A minibinder against a bacterial Appr-1-p processing protein

The target was a bacterial Appr-1-p processing protein, or possibly one domain of it. Its site centred on a strand available for backbone pairing, with an aromatic patch on one side and a helix bearing leucines and charged residues on the other.

Target sequence: MIKEALVGNIAFSKADAIVQGIAPDEDFSEGVALAVSQKHPGIIEDFAQFRAAAPPLPGSLWAWRNGAGPRVVSLFIRAAAPDHHGKARVEWVDQALAQLRELALRENFRSLALPKIGTGAGDLDWRDVKPLIQKHLGDLPAKVFLYTIFNPLIAGVEE

Starting binder, 63 residues: MIRTLRLRPERGATERVRRRRLRDLIARAEALASDGDSYGIYIRPEPDEDGRTGYELRLFRRR

Computed backbone of the complex, before any changes:
Amino acid sequence: MIKEALVGNIAFSKADAIVQGIAPDEDFSEGVALAVSQKHPGIIEDFAQFRAAAPPLPGSLWAWRNGAGPRVVSLFIRAAAPDHHGKARVEWVDQALAQLRELALRENFRSLALPKIGTGAGDLDWRDVKPLIQKHLGDLPAKVFLYTIFNPLIAGVEE
Amino acid sequence: MIRTLRLRPERGATERVRRRRLRDLIARAEALASDGDSYGIYIRPEPDEDGRTGYELRLFRRR
Repeated sequence: MIKEALVGNIAFSKADAIVQGIAPDEDFSEGVALAVSQKHPGIIEDFAQFRAAAPPLPGSLWAWRNGAGPRVVSLFIRAAAPDHHGKARVEWVDQALAQLRELALRENFRSLALPKIGTGAGDLDWRDVKPLIQKHLGDLPAKVFLYTIFNPLIAGVEE
Repeated sequence: MIRTLRLRPERGATERVRRRRLRDLIARAEALASDGDSYGIYIRPEPDEDGRTGYELRLFRRR
């Protein structure tokens, strides 16, 4: 079941998994990635160590957790670029969401929180991205919370 | 610590079978990671020459 139109800071979500769309050169300096790193600062060092071993490729994912905290699932859907303005591609979103689906089923996620992945700096049209979210996640038993407006100061109402 | 697991596509396997095998691969990776303070699981699709999808999975765990 997909619940749309959430407003808030996705990093405060109580979902089992918090999802973000990033580029391989993500530095956590702005937007959703900054909010996530402020809530879970250990992700910065762990991502740096992971990336140093081998750069992640588009269409892939990295699922991270520290202790009893939520899964933070990073979908690599934007190209690396000098100003962190790498563009997203719908085929990378499609590939990464397919793997997120299998991860969600394996880990028995009861809920996931997703932003409008790929539509900000990634420059995708939400009308092309939302059908992919429905395609891969729409029939999961999990609740899917779509955060359509980022507000860093408030928690979203997830029921 | 990094461990790499691979799932190569099988000739004739359906997409449903491939997805189930990916879930099994994730389960194997999680069993190896159960003792860490934090860990990451990296998954990427790995198409073969015939366009069938395999997967590479890497487990990263801090000591």

All structures and outcomes described here were computed, and none was measured in an experiment.

In the starting model, binder Y39, I41 and I43, on the second strand, made backbone hydrogen bonds with target R65, A63 and L61. Binder Y42 nestled among target F50, P56, S60 and F76, while the binder's helix lay across target E102, L103 and R106. Each new design was made from the best so far, the working design, and compared with it.

The binder bearing E30D was predicted to engage the target more tightly than the starting design. On the binder's helix, E30 had formed salt bridges with target R71 and R106 but sat near the like-charged E107. The shorter aspartate paired with target R65 instead, and neighbouring helix contacts shifted, so the gain may have come from a resettling of the helix. E30D was kept.

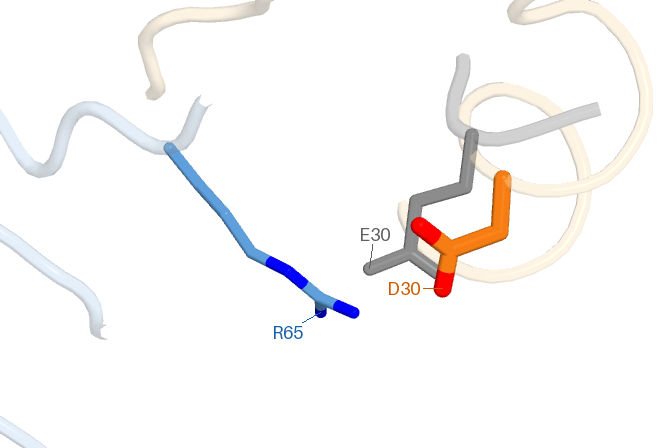
E30D beside target R65, with the old binder laid onto the new pose, the old side chain gray, the new one orange and the target blue. Throughout, dashed lines are the polar contacts of just the one model drawn; a bond that most other predictions lack is treated as absent in the text.

In simulations of the complex, the Y39D/I41W variant was predicted to bind far less favorably than the working design. Both positions had paired with the target strand, and binder Y39 had also leaned on and hydrogen-bonded to target R71. No reliable pose emerged, and the two mutations' effects could not be separated.

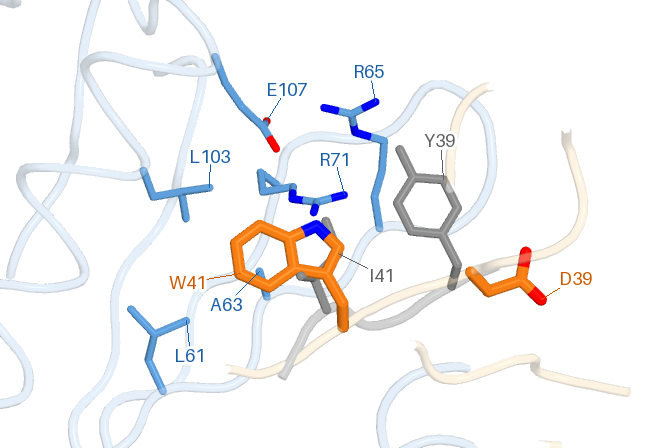
Y39D/I41W with target L61, A63, R65, R71, L103 and E107.

With F60N, the predicted affinity fell sharply. F60, on the binder's third strand, had rested against target D46, Q49 and W62. The variant could not be placed with confidence, leaving no new contacts to explain the loss in this background.

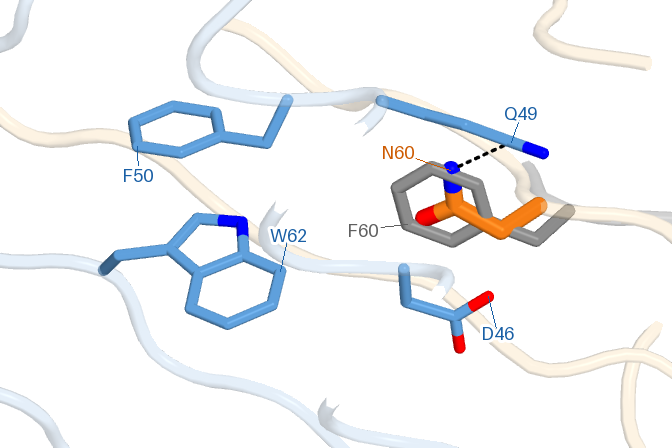
F60N with target D46, Q49, F50 and W62.

The binder bearing G40Y/Y55K was modelled as holding the target less tightly than the working design. On the second strand, glycine had only grazed target W62, A63 and W64, whereas tyrosine packed against F50, W62 and W64. On the third, lysine gave up the hydrogen bond and packing of binder Y55 with target R106. That loss may have outweighed the added aromatic contact, though neither mutation was tried alone.

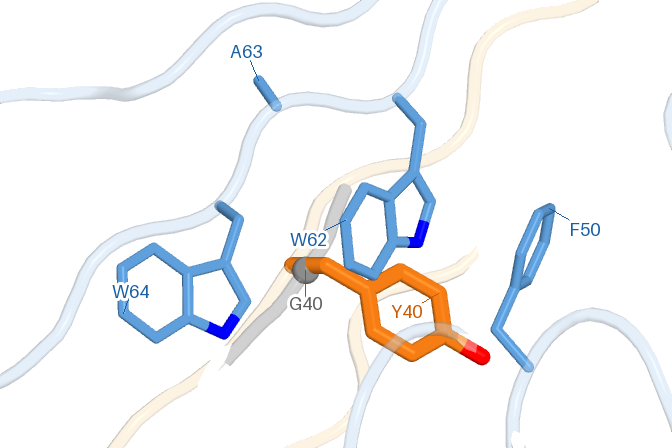
G40Y with target F50, W62, A63 and W64.

In simulations, the I41Q variant was predicted to bind far less favorably than the working design and found no dependable pose. Binder I41 had bonded to target A63 through its backbone, which glutamine could also do in principle. The side chain therefore probably mattered too, perhaps because a branched hydrophobic residue steadies the strand.

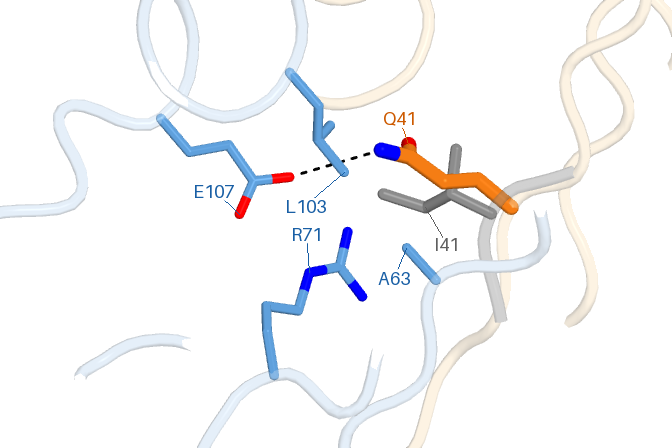
I41Q with target A63, R71, L103 and E107.

With G40M/Y55V, the computed affinity dropped steeply, and the binder's placement became uncertain. Methionine added bulk where glycine had skimmed the target strand, and valine removed the tyrosine that had held target R106. Either could have been responsible.

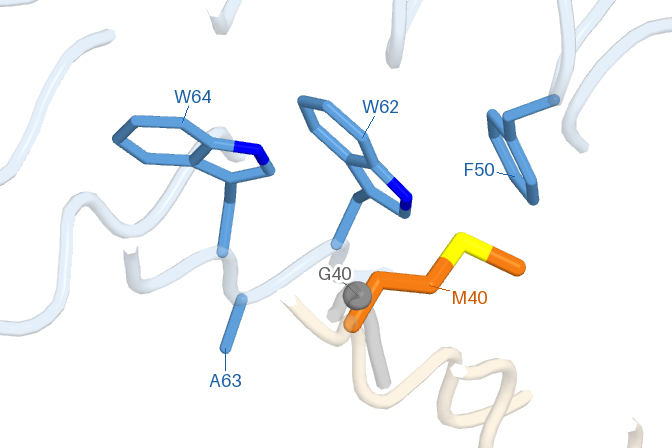
G40M with target F50, W62, A63 and W64.

The binder bearing G36A/P47I was predicted to engage the target far more tightly than the working design. Neither new residue touched the target steadily, and loop residue 36 lost its backbone hydrogen bond to target N66. On the binder's helix, however, R19, L22 and R23 gained packing against target E102, and like-charge approaches of binder E15 to target E102 and binder R19 to target R106 disappeared. A stiffer loop or a second strand relieved of a proline might have seated the binder better. Both mutations were carried forward.

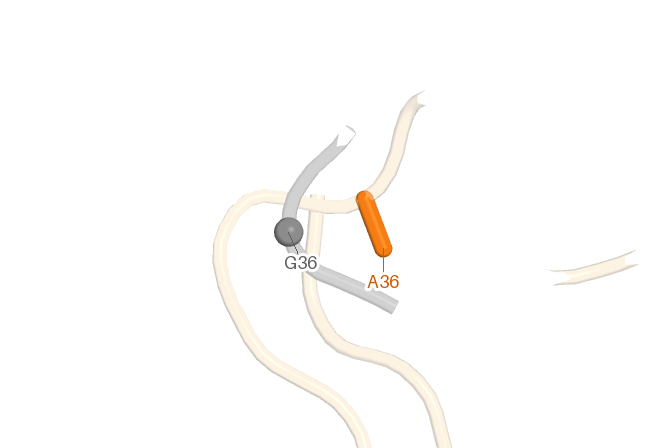
G36A, with the old binder laid onto the new pose and no target residue near enough to draw.

In the simulated complex, the D37N variant was computed to bind far less favorably than the working design. This loop position lost its backbone hydrogen bond with target G67. Binder S38 let go of target D46 and N66, while binder Y39 traded packing on target R65 for D46, W62 and W64, suggesting that this end of the strand had slipped.

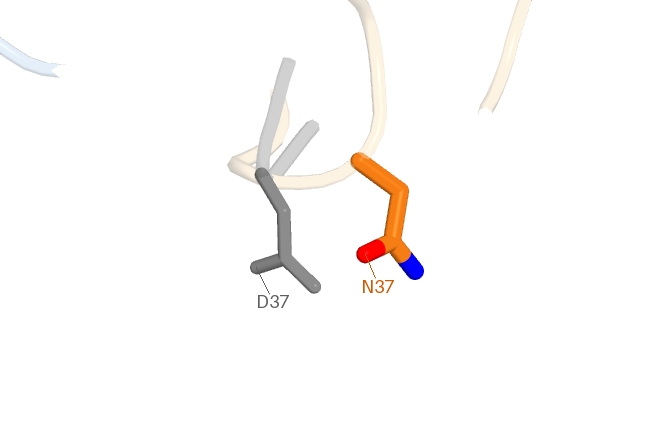
D37N, with the old binder laid onto the new pose and no target residue within drawing range.

With F60D, the predicted affinity stayed about where it was. By now binder F60 had no steady target contact. Aspartate packed against target F50 and W62 and hydrogen-bonded to W62, but placing a charge near target D46 may have cancelled the benefit. It was not kept.

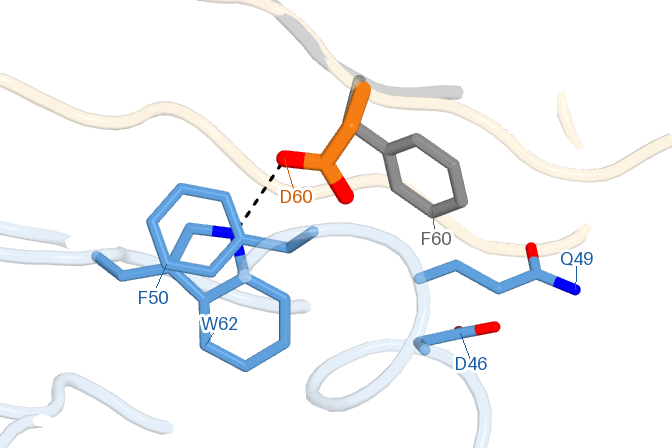
F60D with target D46, Q49, F50 and W62.

The binder bearing I26K was expected to engage the target far less tightly than the working design. From the binder's helix, I26 had packed against target E102, L103 and R106. Lysine gave no trustworthy pose, plausibly because its charge was poorly accommodated between a leucine and an arginine.

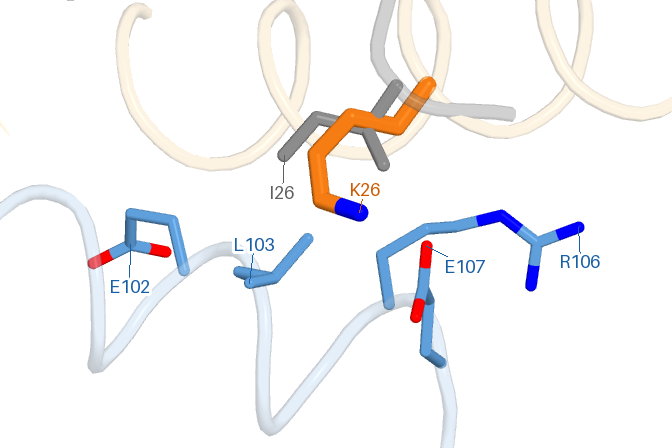
I26K laid onto the earlier design's pose, with target E102, L103, R106 and E107.

In simulations, the F60N variant, now made on top of G36A/P47I, was predicted to bind more favorably than the working design. Where phenylalanine had made no lasting contact, asparagine hydrogen-bonded to target Q49, W62 and the backbone of D46, and packed against F50 and W62. A neutral amide can both donate and accept hydrogen bonds, which probably suited this niche better than aspartate did. The same mutation had been very costly earlier, so its value depended on the rest of the binder. This time it was kept.

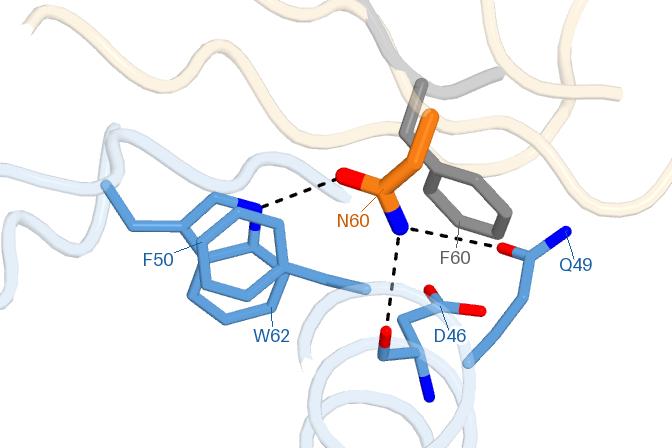
F60N with target D46, Q49, F50 and W62.

With E56D, the modelled affinity fell. Neither side chain at this third-strand position contacted the target steadily, and the only change, binder P45 meeting target S60, did not explain the result. Aspartate's weaker preference for strands was one possible cause.

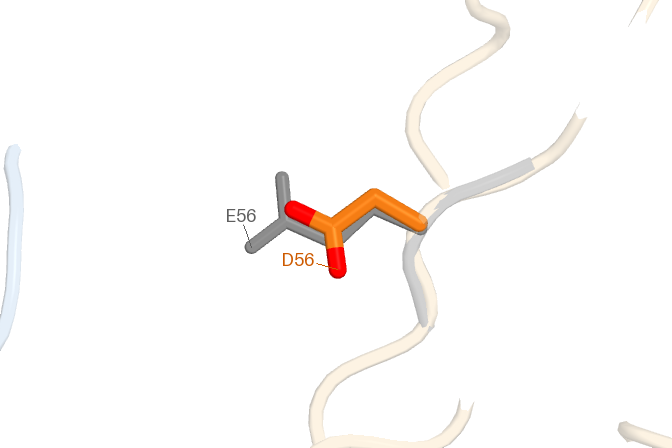
E56D, with no target residue close enough to show.

The binder bearing D37T was predicted to hold the target about as tightly as the working design. Unlike asparagine, threonine preserved the backbone bond to target G67, suggesting that this bond mattered more than the charge. Binder R62 also gained packing on target D46, but the mutation was not adopted.

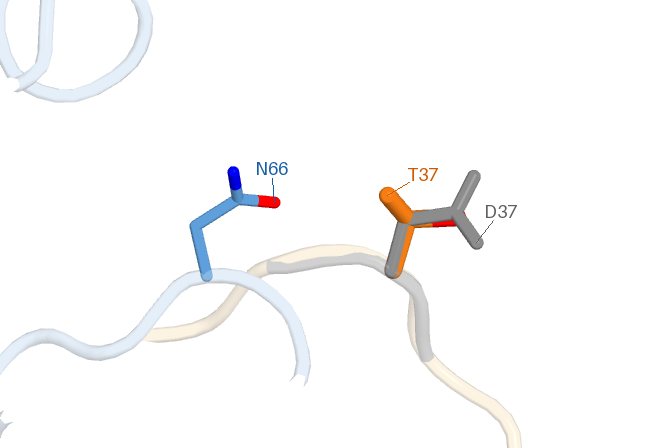
D37T beside target N66.

In simulations, the R18V/D37T variant was predicted to bind about as favorably as the working design. Threonine again kept the bond to target G67, and binder helix position 18 made no steady target contact as either arginine or valine. Neither mutation was retained.

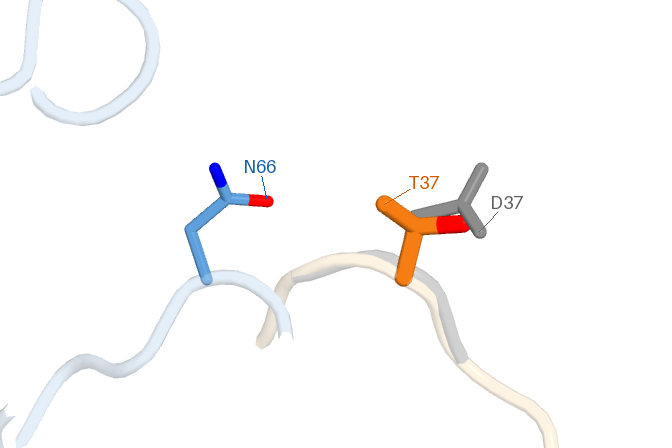
D37T from R18V/D37T, beside target N66.

With I41A, the predicted affinity fell a long way, and no convincing pose remained. Like glutamine, alanine had the backbone groups to pair with target A63, again implying a need for isoleucine's hydrophobic bulk or strand preference.

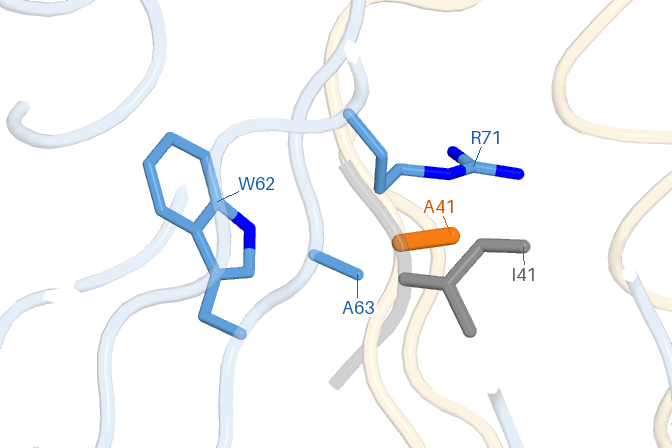
I41A laid onto the earlier design's pose, with target W62, A63 and R71.

The binder bearing N60K was computed to engage the target less tightly than the working design. Lysine merely rested on target Q49, giving up asparagine's hydrogen bonds and its packing on F50 and W62, and the backbone of binder R61 lost its bond to target Q49. Lysine was probably too long for the niche.

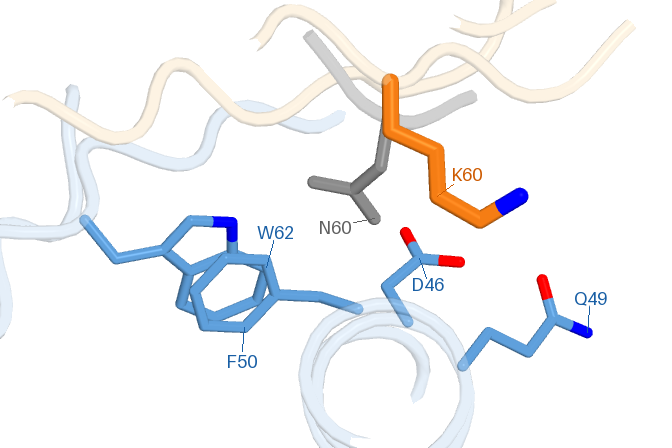
N60K with target D46, Q49, F50 and W62.

The best design overall carried E30D/G36A/P47I/F60N. It had a confidently modelled interface and was predicted to bind far better than the start.

Final sequence: MIRTLRLRPERGATERVRRRRLRDLIARADALASDADSYGIYIRPEIDEDGRTGYELRLNRRR

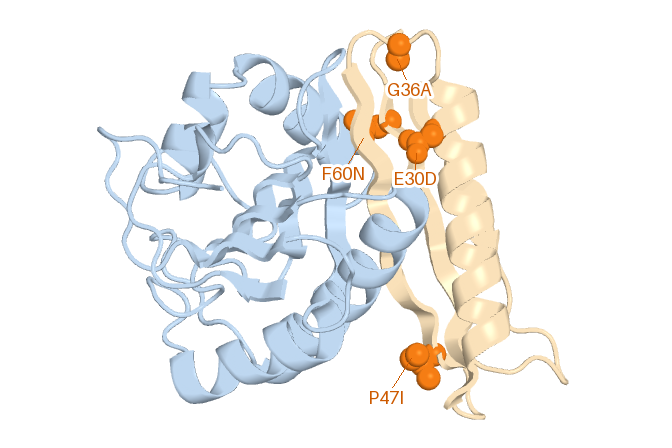
The final complex, with the target pale blue, the binder pale orange and side chains differing from the start as orange spheres.

For this target, the predictions favored a binder strand that paired with target L61, A63 and R65, carrying isoleucine at 41 and a backbone bond from 37 to target G67, which aspartate or threonine could supply. Binder Y39, Y42 and I43 added packing, though none was tested alone. On the binder's helix, the predictions favored hydrophobic I26 against target L103 and the shorter acid at 30, while binder R19 and R23 formed salt bridges with target E102. Binder A36 and I47 helped as a pair, and with them in place a small neutral amide did best at 60. The predictions argued against glutamine or alanine at 41, lysine at 26 or 60, asparagine at 37, aspartate at 56, the Y39D/I41W pair, and enlarging binder G40 while replacing Y55.